# Fitting a nanobody to a lipocalin-like protein

A tyrosine sits on a helical stretch of the target, with hydrophobic strand and loop residues nearby and a more polar edge formed by serine and glutamate. The target is a lipocalin-like domain-containing protein from Hymenobacteraceae, and the binder is a 122-residue nanobody.

Target sequence: MKNYPLLLLLFCATLFTTACSKDDEDPAPTKEEMVQNKRWQITGFTVSNILIGTIDYYASLESCQKDNYLEFKPGNVLLANEGATKCDPAAPQQTQGTWKIEGDVMTLSAPGLTAGLPVTELKLTIKELTATTLTADFNESISGLPVTGTVKMTAM

Starting nanobody: EVQLVESGGGLVQPGGSLRLSCAASGFTFSKNSMGWFRQAPGQEREFVAWIYWDGSKTYYSDSAKGRFTISRDNAKNTVYLQMNSLKPEDTGVYFCAKDIFFGITPEEYDSWGQGTQVTVSS

The two are predicted to dock like this:
């Protein structure tokens, strides 16, 4: 009776078969779950059109714009925050808008996000989403001109 | 308050040259792209030229290419338009404008100067 290791192996094999129930699997997080309850800061923004080529729009932003962040809340509530510094001291610290994700398409609308743009919402095609990074492309028509680009955001 | 003040317009014969200047104040000039537009009587404002905030990129209308040169001096908060080989079709009021979002239409500009008259006639 010197086979305790063999009995332990048989017992472990039995446990593996009972542990394979459908209710024991933790599902991968959804895209909605991955963006929620984090502060997302823009860290890259390129803009292209066929007439002017590609421009690094992020490099043209003021430092008071670069510390802005987004929060994705339950119920499709988007919060746009001015961060540590405000470009306009009279502006509200935070504005509220909406977000949704349908497949790979994220749609965002907030006054603090679309201010100074001739669009009421941003439609972004998600290319990469991790716990800390979001890369998305956009393709819009602005004043009849196709405009494309890439937005990169980092969780703080 | 953003202010844009154009100068350097005038009357010139066909084939002549003019250099327009636009003095800017009330914003961070070195972080903003700028454009030139023109308007003939009874016409809408027409895009002429655009320059990136650091001067590294320019764009011209078909009518301006090869004859006009946009430039900027960020130390002087000034954008320029050198106009060579001028034609009667170039006659109009020339406006400098502050770009919002890399555009070639007036809707993509949020601030405008009062304009300077350019007249090309014999």

Every structure and outcome here is a computed view of the interface, and none was measured in a lab. Numbering runs sequentially along each chain, with no antibody scheme. All substitutions are in the binder, and each mutant is compared with the current lead, initially the starting nanobody.

## 1. Is Lys31 to His with Phe102 to Leu bad news for binding?

No, the prediction is good news. In CDR1, Lys31 hydrogen-bonds to the backbone of target Ala59. His31 bonds to the backbone of target Ser60 instead and stays against target Glu62, which gains a hydrogen bond from binder Thr28.

In CDR3, the smaller Leu102 gives up target Tyr57 but keeps the target's Val47, Ile52 and Ile55, natural partners for an aliphatic side chain. Either substitution could explain the gain, and both enter the current lead.

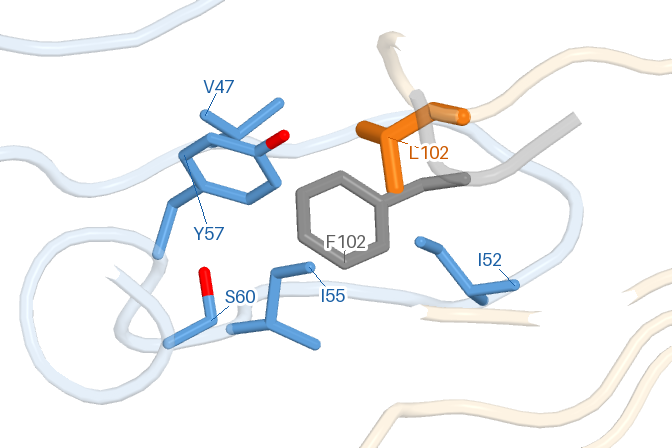
Phe102 to Leu, with the old side chain gray, the new one orange, and target Val47, Ile52, Ile55, Tyr57 and Ser60 blue. Dashes in these pictures mark polar contacts in a single prediction; the text counts only contacts that most of the models share.

## 2. Does Ile100 to Arg with Phe101 to Leu affect binding?

It seems to: predicted binding weakens sharply. In the current lead's CDR3, Ile100 rests on target Gly116 and makes a backbone hydrogen bond to target Tyr57. Phe101 nestles among the target's Phe45, Val47, Tyr57, Leu117 and Ile142. The mutant cannot be placed reliably, perhaps because added charge and a lost ring suit this greasy patch poorly. Neither substitution is kept.

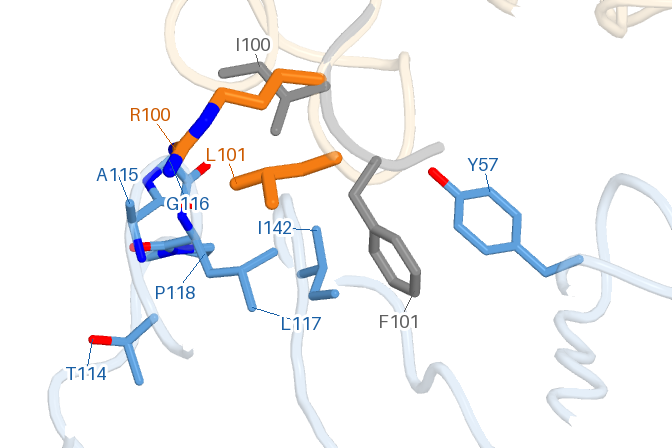
Ile100 to Arg and Phe101 to Leu, laid onto the earlier pose, near target Tyr57, Gly116, Leu117 and Ile142.

## 3. Trp53 to Asn with Ile100 to Leu: stronger, weaker or unchanged?

Much weaker, in the prediction. Trp53, in CDR2, lies against target Ala59 and Ser60, and Asn offers far less surface. Leu100 stays hydrophobic but branches differently. With no dependable pose, the two effects cannot be separated, and the current lead stands.

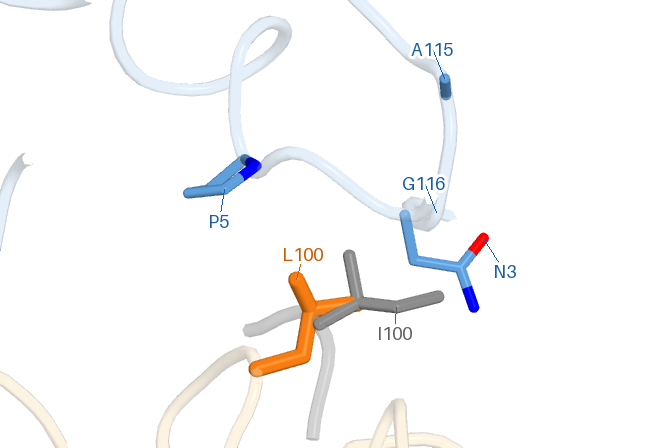
Ile100 to Leu, with target residues including Ala115 and Gly116.

## 4. Is Trp53 to Gln with Phe101 to Met bad news?

Yes, computed binding is far worse. Flexible chains replace the rings that meet the target's helix and its hydrophobic patch around Val47. Losing those broad, rigid faces may be the problem, though no trustworthy complex emerges to check.

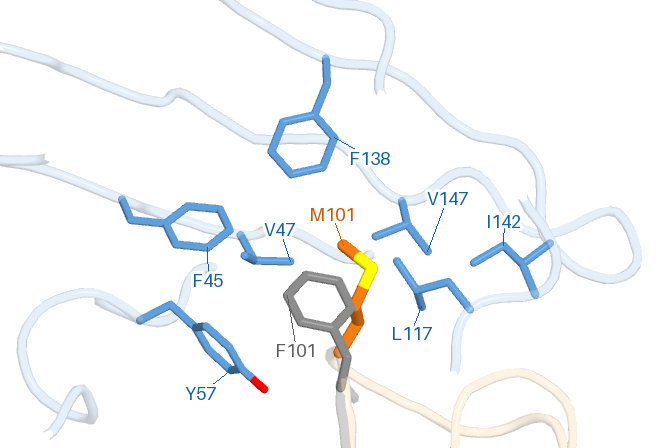
Phe101 to Met among target Phe45, Val47, Tyr57, Leu117 and Ile142.

## 5. Does Phe101 to Ile with Thr105 to His change how the nanobody binds?

Apparently so: modelled binding weakens. Ile101 still meets target Val47, Tyr57 and Leu117 but no longer reaches target Phe45 or Ile142. His105 touches target Ser143 and Leu145, yet lacks Thr105's hydrogen bond to that serine.

New contacts elsewhere, including a hydrogen bond from binder Lys57 to the backbone of target Thr54, seem not to compensate. The mutant is dropped.

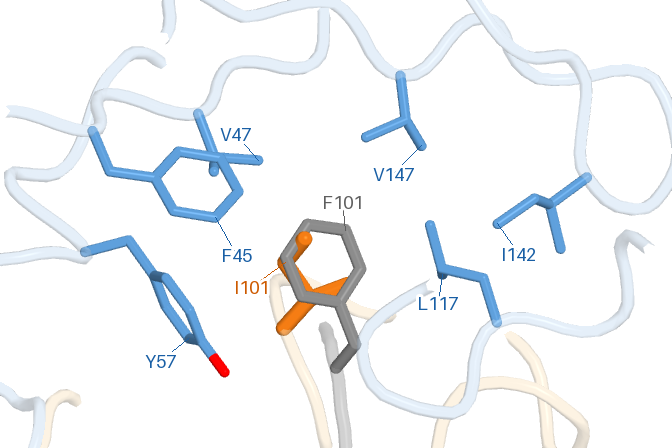
Phe101 to Ile beside target Phe45, Val47, Tyr57, Leu117 and Ile142.

## 6. Is Trp50 to Phe with Leu102 to Met a gain, a loss or neither?

A large predicted loss. Binder Trp50 and Leu102 both lean on target Ile52. A smaller ring and a more flexible chain could loosen that shared packing, but the mutant's placement is too uncertain to tell. The current lead stays.

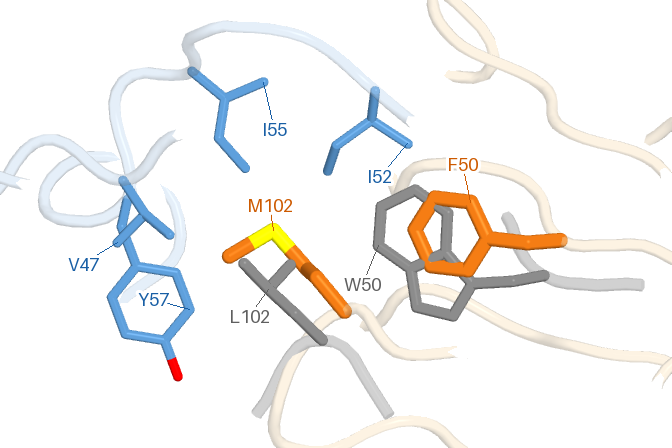
Trp50 to Phe and Leu102 to Met near target Val47, Ile52, Ile55 and Tyr57.

## 7. Does His31 to Ile with Ile100 to Ser hurt binding?

Yes, it is expected to hurt badly, and no reliable pose is found. Ile31 has no side-chain hydrogen-bonding group to offer target Ser60, while Ser100 has little bulk to lay against target Gly116. Either mismatch could matter, and neither substitution goes forward.

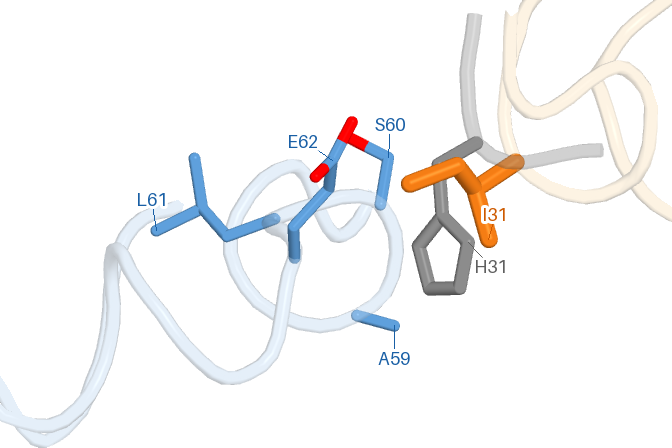
His31 to Ile beside target Ala59, Ser60, Leu61 and Glu62.

## 8. Does Trp53 to His with Tyr59 to Met make a difference?

It seems to: predicted binding falls steeply. His53 offers target Ala59 and Ser60 a smaller, more polar ring, and Met59 replaces the tyrosine resting on target Leu51. There are no credible new contacts to explain the drop, and the current lead is unchanged.

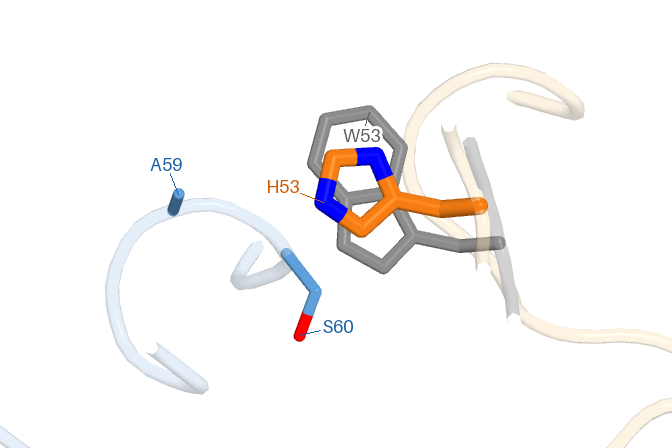
Trp53 to His beside target Ala59 and Ser60.

## 9. Trp53 to Tyr with Tyr59 to Ile: stronger, weaker or unchanged?

Stronger, in the prediction. Tyr53 keeps an aromatic ring on target Ser60, though it loses target Ala59. Binder Ile59 holds target Leu51 and adds target Ile52, plausibly a good match between branched hydrophobic side chains. The backbone of binder Ile104 also gains a hydrogen bond to target Ser143. The pair shares the credit and joins the current lead.

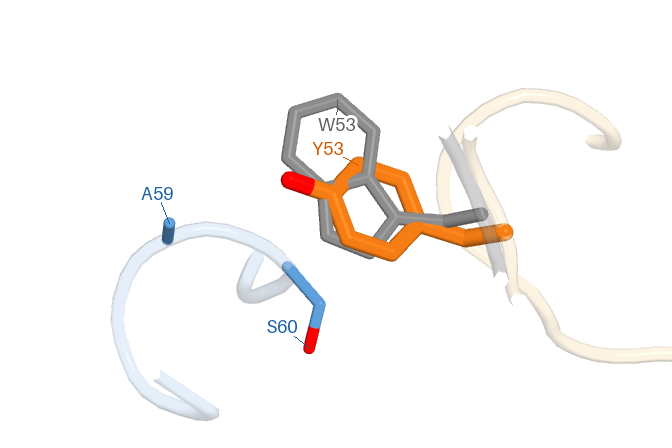
Trp53 to Tyr beside target Ala59 and Ser60.

## 10. Is Ile59 to Tyr with Ile100 to Arg bad news?

Yes, modelled binding is much weaker, with no convincing pose. The reversion removes the isoleucine on target Leu51 and Ile52, and arginine again puts a long, charged chain at the position facing target Gly116. Earlier leads tolerate Tyr59, so Arg100 is the likelier culprit, though it is not tested alone. Both are discarded.

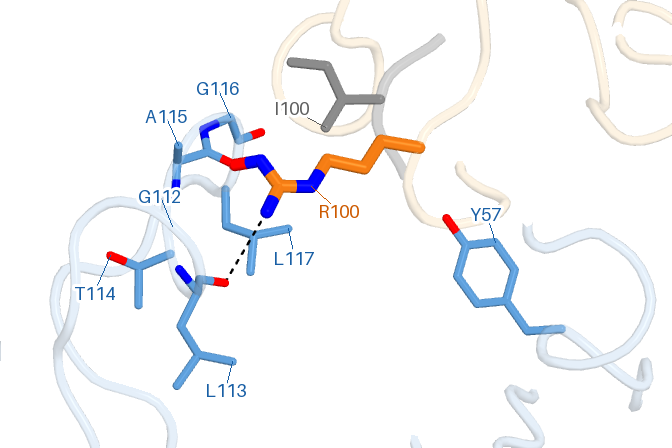
Ile100 to Arg near target Tyr57 and the target stretch from Gly112 to Leu117.

## 11. Does Tyr53 to Phe with Phe101 to Leu affect binding?

It appears to: computed binding weakens greatly. Phe53 keeps target Ser60 and regains target Ala59. Leu101, however, retains only target Val47 and Leu117, losing the target's Phe45, Tyr57 and Ile142. Binder Ile104 also loses its hydrogen bond. An underfilled hydrophobic patch is a plausible cause, and the current lead holds.

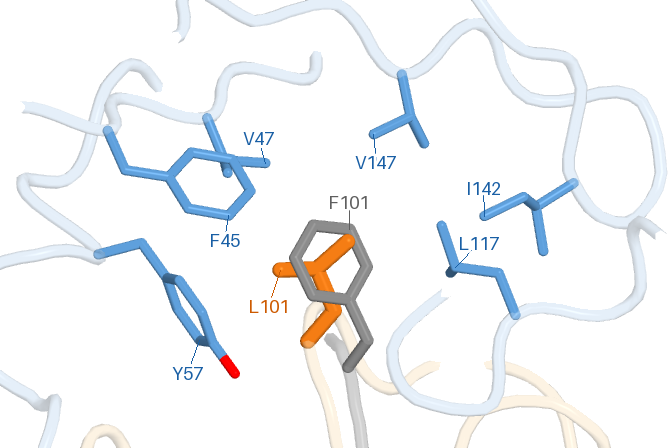
Phe101 to Leu among target Phe45, Val47, Tyr57, Leu117 and Ile142.

## 12. Is Ile59 to Tyr with Phe101 to Leu a gain, a loss or neither?

A heavy predicted loss, so the pair is set aside. Its contacts cannot be read with confidence. Still, Leu101 has now fared poorly alongside three different substitutions, which suggests that the patch around target Phe45 and Tyr57 prefers a ring.

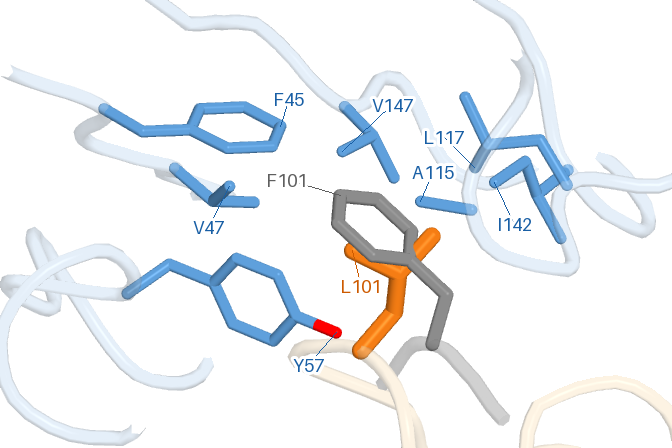
Phe101 to Leu with target Phe45, Val47, Tyr57, Ala115 and Leu117.

## 13. Does Tyr52 to Trp with Ile59 to Leu hurt binding?

No, it is expected to help. Binder Tyr52 touches only target Ile55, whereas the larger Trp52 spans the target's Ile55, Tyr57 and Ser60, bridging strand and helix. Leu59 keeps target Leu51 but releases target Ile52, and binder Ile104 loses its hydrogen bond to target Ser143. The indole's wider reach may outweigh those losses. Both substitutions enter the current lead.

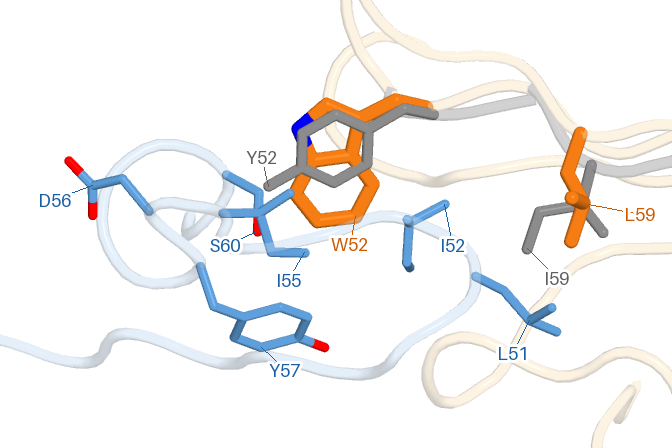
Tyr52 to Trp and Ile59 to Leu near target Leu51, Ile52, Ile55, Tyr57 and Ser60.

## 14. Does Trp52 to Tyr with Lys57 to Val make a difference?

It seems to: predicted binding drops sharply. Tyr52 keeps target Ile55 and hydrogen-bonds to the backbone of target Asp56, but loses target Tyr57 and Ser60. Binder Lys57 lies on target Ile55 and bonds to the backbone of target Ile52, while the short Val57 only grazes them. Reach seems to be lost at both positions, and the mutant is dropped.

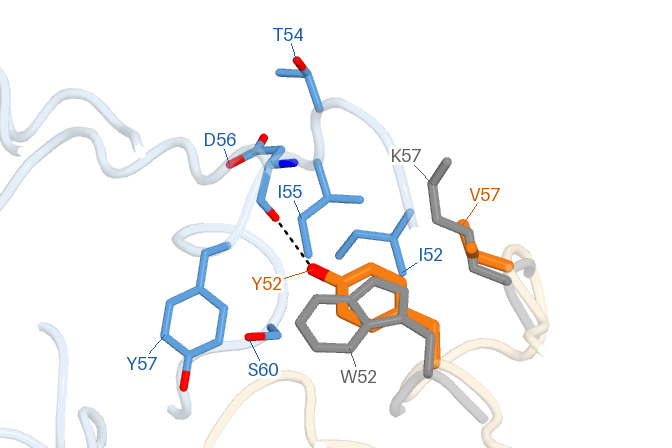
Trp52 to Tyr and Lys57 to Val near target Ile52, Ile55, Asp56, Tyr57 and Ser60.

## 15. His31 to Lys with Trp52 to Tyr: stronger, weaker or unchanged?

Far weaker, as modelled. Restoring these starting residues replaces the histidine and tryptophan that both meet target Ser60. That may loosen the hold on the helix, although no dependable pose confirms it. The current lead remains.

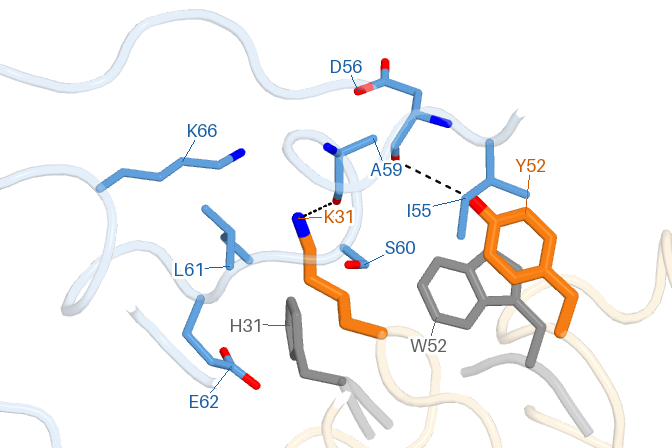
His31 to Lys and Trp52 to Tyr near target Ile55, Asp56, Ala59, Ser60 and Glu62.

## 16. Is His31 to Tyr with Thr105 to His bad news?

Yes, predicted binding is far worse. Tyr31 rests on target Leu61 and Glu62 without His31's hydrogen bond to target Ser60. His105 touches target Ser143 but loses Thr105's bond to it. Binder Glu107 bonds to that serine instead, apparently without making up the difference. Neither substitution is kept.

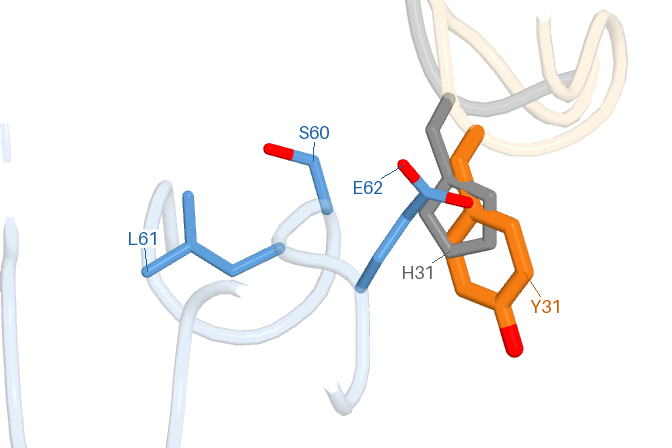
His31 to Tyr beside target Ser60, Leu61 and Glu62.

## What this target wants from a binder

The best design is mutant 13, which differs from the start by Lys31 to His, Tyr52 to Trp, Trp53 to Tyr, Tyr59 to Leu and Phe102 to Leu. It is predicted to bind far better than the starting nanobody, with moderate confidence in the interface.

Final nanobody: EVQLVESGGGLVQPGGSLRLSCAASGFTFSHNSMGWFRQAPGQEREFVAWIWYDGSKTLYSDSAKGRFTISRDNAKNTVYLQMNSLKPEDTGVYFCAKDIFLGITPEEYDSWGQGTQVTVSS

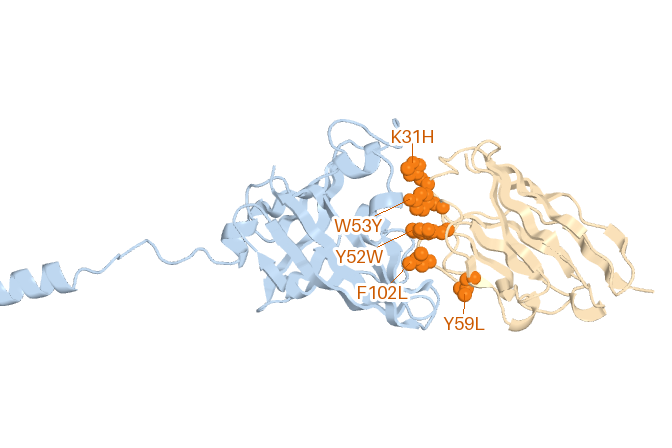
The final complex, with the target pale blue, the binder pale orange and side chains that differ from the start as orange spheres.

The predictions favor a hydrophobic CDR3 at the center. Binder Phe101 sits among target Phe45, Val47, Tyr57 and Leu117, flanked by Ile100 on target Gly116 and Leu102 on target Val47, Ile52 and Ile55.

In CDR2, they favor large aromatics: Trp50 on target Ile52, Trp52 across strand and helix, and Tyr53 on target Ala59 and Ser60. A branched aliphatic residue at binder position 59 suits target Leu51. Around the rim, they favor hydrogen bonds from Thr28 to target Glu62, His31 to the backbone of target Ser60, Lys57 to the backbone of target Ile52, and Thr105 to target Ser143.

Because the substitutions come in pairs, rules for single positions remain inferences. With that caveat, the predictions argue against replacing Phe101 with Leu, Ile or Met, replacing Ile100 with Arg, Ser or even Leu, putting Asn, Gln or His at position 53, and giving up the rim's side-chain hydrogen bonds.